The starting design is an antibody Fv set against a leucine-rich repeat domain-containing protein from an unclassified Wolbachia, with its heavy chain (HC) and light chain (LC) gathered around the C-terminal part of the target sequence. Nothing here is measured: the structures are computed, and every binding outcome is inferred from them.

Target sequence: MLHLNDNKISDEGAKALANGKLTSFTSLNLGKNNISDEGVKELSKLTNLTSLNLSNNNIGDEGVKELSKLTNLTSLNLSFSCIFP

Starting design: VH: EVQLVESGGGLVQPGGSLRLSCAASGFTVSDDLMSWVRQAPGKGLEWVSLIQINDITSYADSVKGRFIISRDNSKNTLYLQMNSLRAEDTAVYYCARSWYSGGIDVWGQGTTVTVSS VL: DIQLTQSPSFLSASVGDRVTITCRASQGIGSYLAWYQQKPGKAPKLLIYGASNLESGVPSRFSGSGSGTEFKLTISSLQPEDFATYYCQQAGDLEQLTFGQGTRLEIK

Numbering runs sequentially along each chain, without an antibody scheme. In CDR-H2, HC Ile53 rests against target Leu67 and Leu76, HC Ile56 lies along target Leu73 to Leu76, and HC Gln52 and Asn54 hydrogen-bond to the target backbone. In CDR-H3, HC Tyr100 sits among target Val64, Leu78 and Cys82, while HC Trp99 and Ser101 meet the target's terminal loop. LC Ile29, Tyr32, Gly92 and Asp93 surround target Phe80, with LC Leu94 beside target Leu78 and Ser79. Each step alters the working design, the best one so far.

The first step combines LC Y32V and LC L94H, and predicted binding is far weaker. LC Tyr32 lies against target Phe80 and Phe84 and hydrogen-bonds to the backbone of target Cys82. Valine lacks its ring and hydroxyl, and histidine brings polarity beside target Leu78. Either could be costly, but the variant cannot be placed reliably on the target. Both changes are dropped.

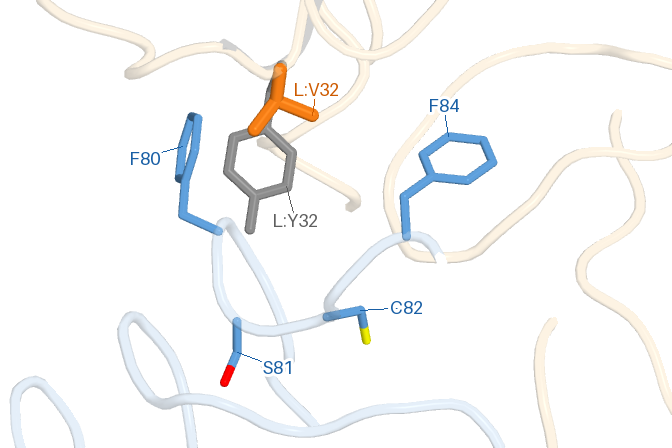
LC Y32V beside target Phe80, Cys82 and Phe84, with the old side chain gray, the new one orange and target residues blue. Throughout, dashed lines are the polar contacts of just the one model drawn; a bond that most other predictions lack is treated as absent in the text.

With HC I53L and LC E55Q, predicted affinity rises. Leucine meets the same target residues as isoleucine, Leu67 and Leu76, and its different branching may suit that hydrophobic patch. LC position 55 loses a negative charge but has no lasting contact before or after. The contacts do not reveal which change helps, and both enter the working design.

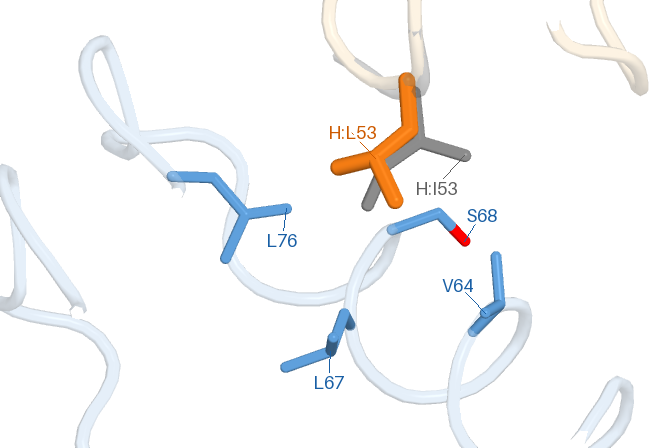
HC I53L with target Val64, Leu67, Ser68 and Leu76.

Pairing LC Y32I with LC G92L is predicted to destabilize the complex severely. Isoleucine gives up the tyrosine's aromatic surface and side-chain hydrogen bonding. LC Gly92 bonds backbone to backbone with target Phe80, a close approach that may leave little room for leucine. No dependable binding arrangement emerges, and the pair is set aside.

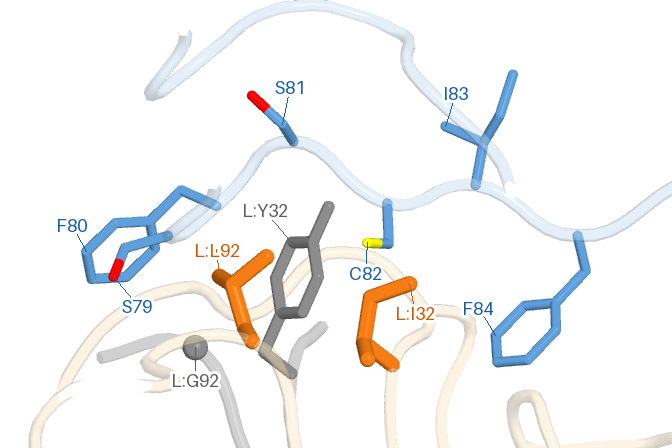
LC Y32I and LC G92L along target Ser79 to Phe84.

Next come HC I56K and LC S31L, and predicted affinity falls steeply. Lysine puts a charge where isoleucine covers target Leu73 to Leu76, while leucine adds bulk where a small serine touches target Phe84. Buried charge and crowding are both possible causes, though the variant's placement is too uncertain to tell. Neither change is kept.

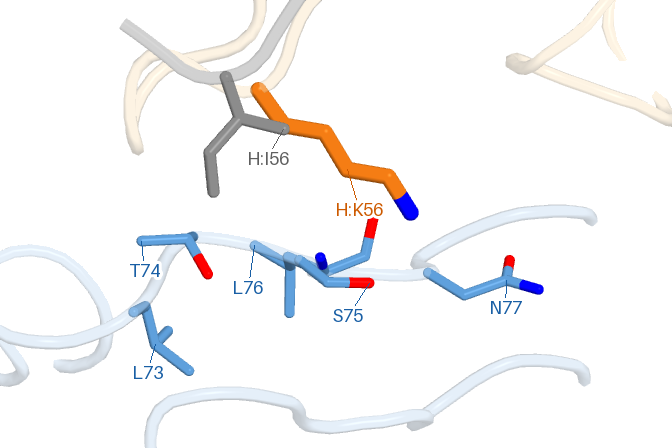
HC I56K, laid onto the earlier design's pose, beside target Leu73 to Asn77.

HC Q52F together with HC Y100L is predicted to weaken binding. Phenylalanine leans on target Leu76 but cannot make glutamine's hydrogen bond to that residue's backbone. Leucine holds target Leu78 and Cys82 yet no longer reaches Val64, and HC Ile56 slips from target Ser75. The cost cannot be divided between the changes, and the working design stands.

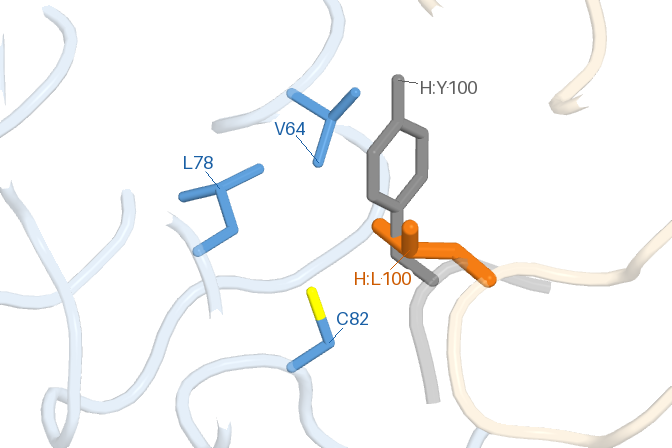
HC Y100L with target Val64, Leu78 and Cys82.

LC G30R together with LC Q96S is predicted to stabilize the complex. Where glycine makes no lasting contact, arginine hydrogen-bonds to the backbone of target Phe80, although HC Gln52 loses its bond to target Leu76. LC position 96 does not engage the target in either form. The arginine is the likelier contributor, but it is not tested alone, and both changes are carried forward.

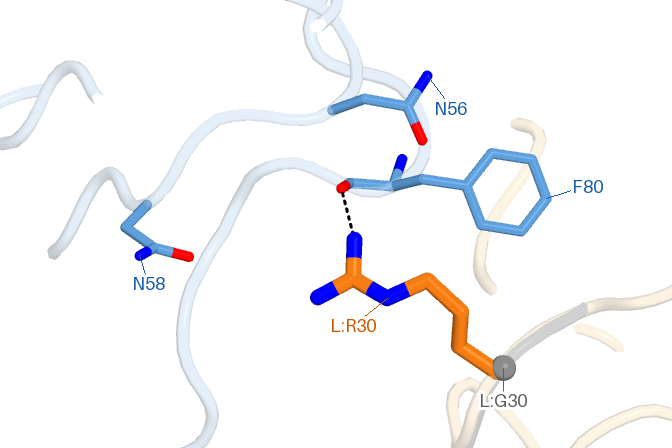
LC G30R near target Asn56, Asn58 and Phe80.

After HC Y100H and LC N53D, predicted binding is much weaker. Histidine hydrogen-bonds to target Asp61 but leaves Val64, Leu78 and Cys82, and contacts with target Ser79 and Phe84 thin out elsewhere. LC position 53 only grazes target Phe84 either way. A new polar bond seems a poor exchange for covering the hydrophobic patch, and the pair is discarded.

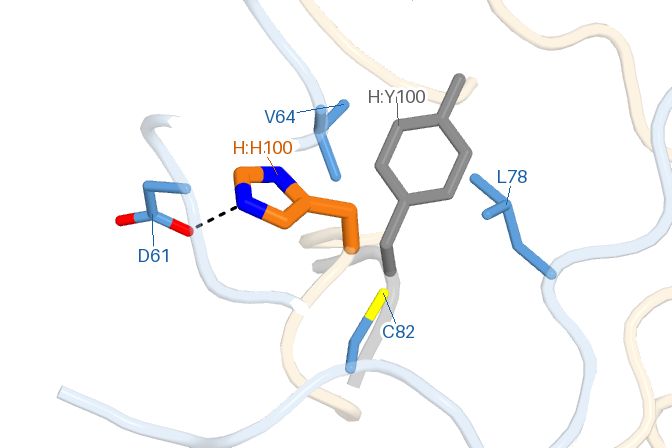
HC Y100H with target Asp61, Val64, Leu78 and Cys82.

The next step makes LC I29T and LC Y32R, and predicted affinity falls. Arginine preserves the tyrosine's contacts with target Phe80, Cys82 and Phe84, but the smaller threonine hardly reaches Phe80. Elsewhere, contacts form with target Asn56, Leu76 and Phe80, while others with Phe84 and Pro85 disappear. Poorer nonpolar cover of the terminal loop may outweigh the gains. The working design is unchanged.

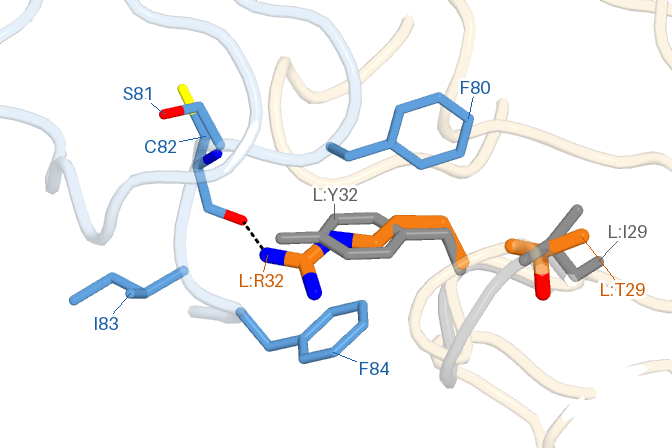
LC Y32R and LC I29T beside target Phe80 to Phe84.

Introducing HC L53G and LC G50K is predicted to weaken binding greatly. Glycine removes the side chain lying on target Leu67 and Leu76, and lysine only skims target Cys82 to Phe84. Contacts around target Phe84 and Pro85 also rearrange. The uncovered leucines are a plausible cause, though the lysine may share the blame, and neither change stays.

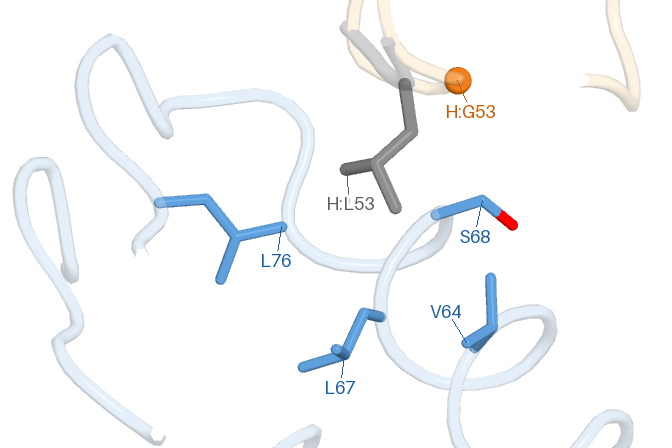
HC L53G with target Val64, Leu67, Ser68 and Leu76.

With LC S31D and LC G92E, predicted affinity falls sharply. Small neutral residues next to target Phe84 and Phe80 become acidic ones, and carboxylates are costly to strip of water against aromatic rings. That explanation is tentative, since the variant settles into no trustworthy position. The serine and glycine remain.

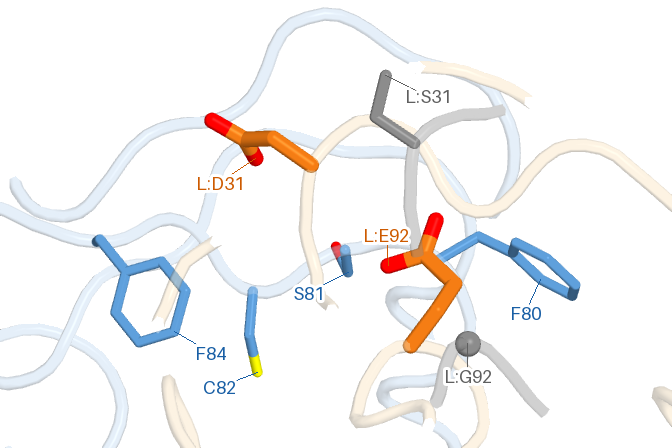
LC G92E and LC S31D near target Phe80, Cys82 and Phe84.

HC Q52I and HC W99Y leave predicted binding about the same. Isoleucine settles against target Leu76, which the glutamine by now only brushes, and tyrosine takes over the tryptophan's contact with target Pro85. Both positions appear to have some latitude, but with no clear gain the pair is not adopted.

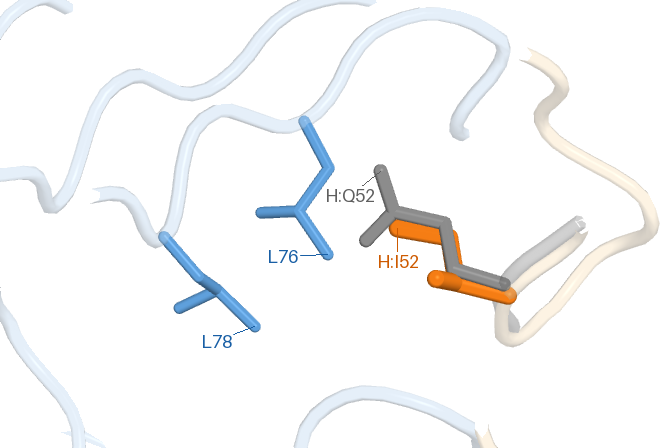
HC Q52I beside target Leu76 and Leu78.

Changing CDR-H3 by HC W99R and HC S101G is predicted to strengthen binding. Arginine trades the contact with target Pro85 for a salt bridge to target Asp61. Glycine only brushes the terminal loop, where serine rests on target Cys82 and Phe84, and LC Tyr49 gains a hydrogen bond to the backbone of target Pro85. The charge pair and the extra room may together outweigh contacts lost at target Leu73, Ser75 and Ser79. Both changes join the working design.

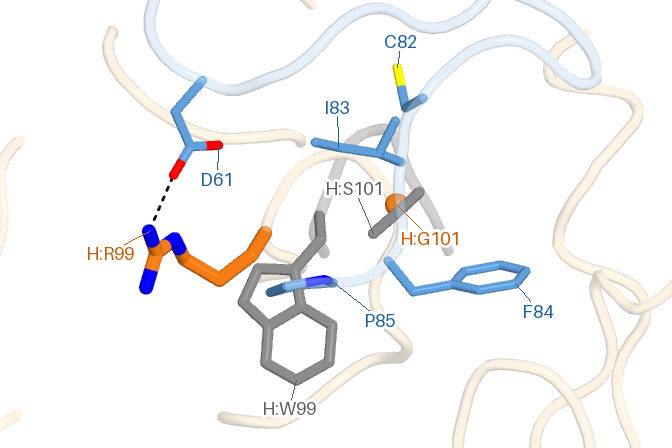
HC S101G and HC W99R with target Asp61 and Cys82 to Pro85.

When HC T28N is combined with the reversion HC G101S, predicted binding is weaker. Serine touches target Cys82 again and bonds to the backbone of target Ile83, but the bond from LC Tyr49 to target Pro85 is lost. Since HC position 28 has no stable contact in either form, the result suggests that glycine suits HC position 101 despite touching less. The pair is dropped.

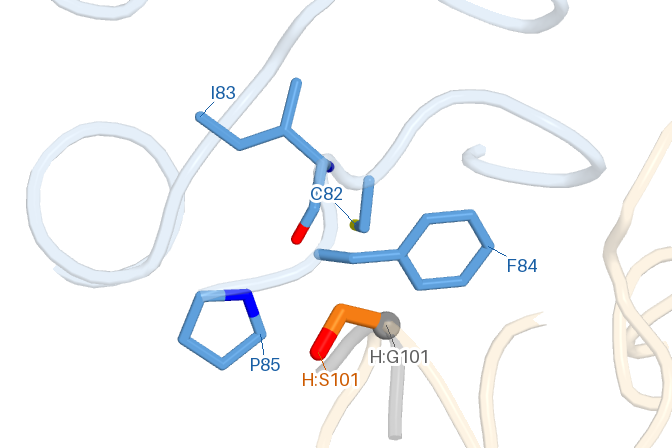
HC G101S beside target Cys82, Ile83, Phe84 and Pro85.

A step with HC I56Y and LC G28D is predicted to destabilize the complex. Tyrosine meets target Ser75 instead of Thr74 and Leu76, and HC Asn54 parts from target Ser68. LC position 28 stays at the fringe of target Phe80. The ring may fit this stretch less well than isoleucine, although the added charge could also matter. Neither is retained.

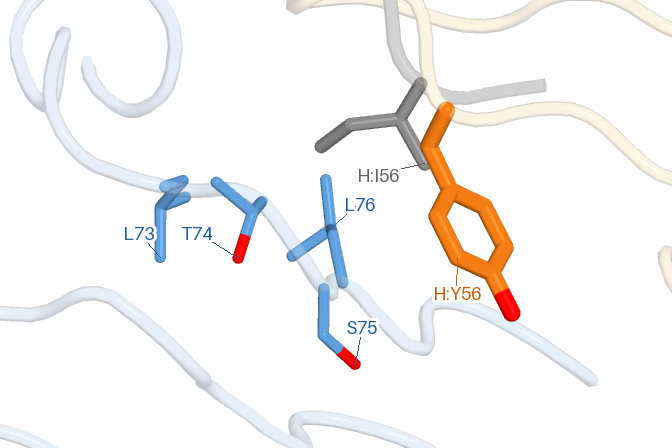
HC I56Y along target Leu73 to Leu76.

Under HC Y100K and LC N53L, predicted affinity falls a long way. Lysine finds no lasting partner, so the tyrosine's hold on target Val64, Leu78 and Cys82 is gone, as is the LC Tyr49 bond to target Pro85. The new LC leucine does lie against target Phe84, apparently without making up the difference. The working design stays as it is.

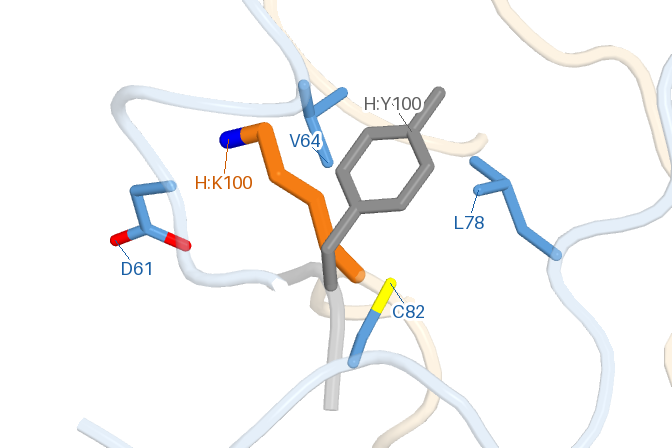
HC Y100K with target Asp61, Val64, Leu78 and Cys82.

HC N54L with HC Y100L gives weaker predicted binding. HC Leu54 touches target Ser68, Thr71 and Leu73 but forfeits the asparagine's bond to the backbone of target Leu70. HC Leu100 again keeps target Leu78 and Cys82 and misses Val64. That partial cover may be why the leucine variants suffer less than those with histidine or lysine, though each has a different companion change. The pair is left out.

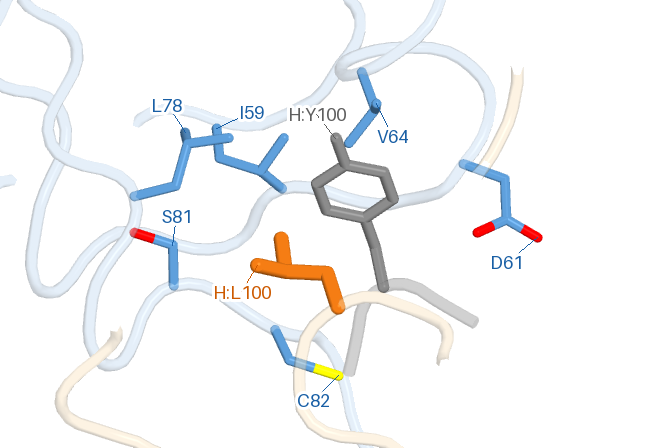
HC Y100L among target Val64, Leu78, Ser81 and Cys82.

Making LC G28Y and LC Y32F is predicted to weaken binding. Phenylalanine stays against target Phe80 and touches Ser81 and Cys82, but it loses Phe84 and has no hydroxyl for the Cys82 backbone. LC Tyr28 scarcely reaches target Phe80, and HC Leu53 comes away from target Leu67. The hydroxyl may help to position the ring, though its effect is not isolated. Neither change is taken up.

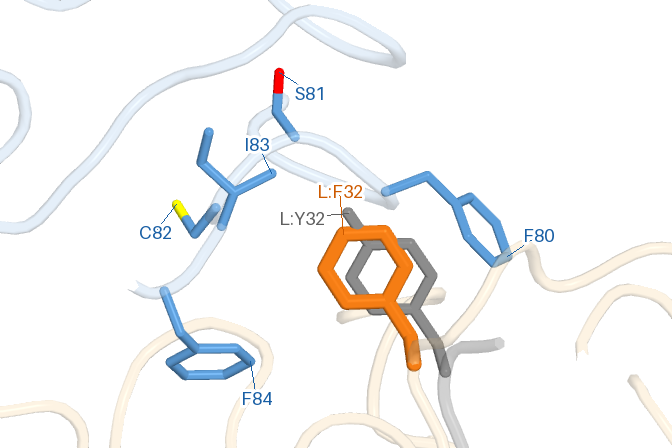
LC Y32F beside target Phe80 to Phe84.

The best design overall carries HC I53L, W99R and S101G with LC G30R, E55Q and Q96S. Its predicted binding is far stronger than that of the starting design, and its interface is modelled with confidence.

Final design: VH: EVQLVESGGGLVQPGGSLRLSCAASGFTVSDDLMSWVRQAPGKGLEWVSLIQLNDITSYADSVKGRFIISRDNSKNTLYLQMNSLRAEDTAVYYCARSRYGGGIDVWGQGTTVTVSS VL: DIQLTQSPSFLSASVGDRVTITCRASQGIRSYLAWYQQKPGKAPKLLIYGASNLQSGVPSRFSGSGSGTEFKLTISSLQPEDFATYYCQQAGDLESLTFGQGTRLEIK

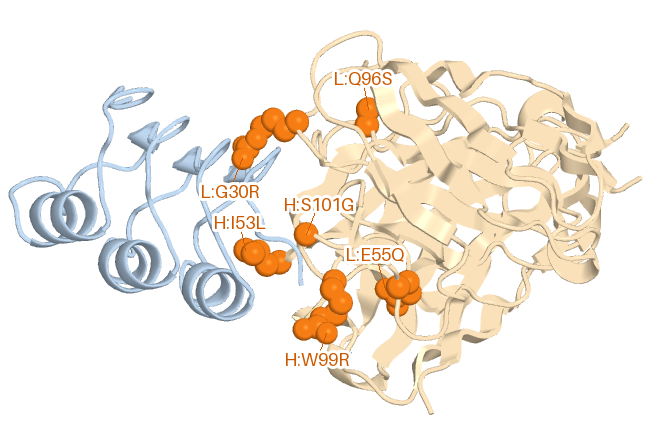
The whole final complex, with the target pale blue, the binder pale orange and side chains that differ from the start as orange spheres.

The predictions favor a binder that covers this target's hydrophobic patches and bonds to the exposed backbone beside them. On the heavy chain, that means leucine at HC 53 against target Val64, Leu67 and Leu76, isoleucine at HC 56 against target Thr74 and Leu76, and tyrosine at HC 100 spanning target Val64, Leu78 and Cys82. HC Asn54 supplies a hydrogen bond to the backbone of target Leu70. On the light chain, Tyr32 meets target Phe80 and Phe84 while bonding to the Cys82 backbone, supported by nonpolar LC Ile29 and Leu94. Small residues appear to suit LC 31, LC 92 and HC 101, close to the terminal loop. Arginine features in the favored designs where it has a partner, at HC 99 for target Asp61 and at LC 30 for the backbone of target Phe80.

Because the changes come in pairs, these preferences are inferences. Taken together, the predictions argue against replacing HC Tyr100 or LC Tyr32, removing the side chain at HC 53, putting lysine at HC 56, or adding bulk or negative charge at LC 31 and LC 92.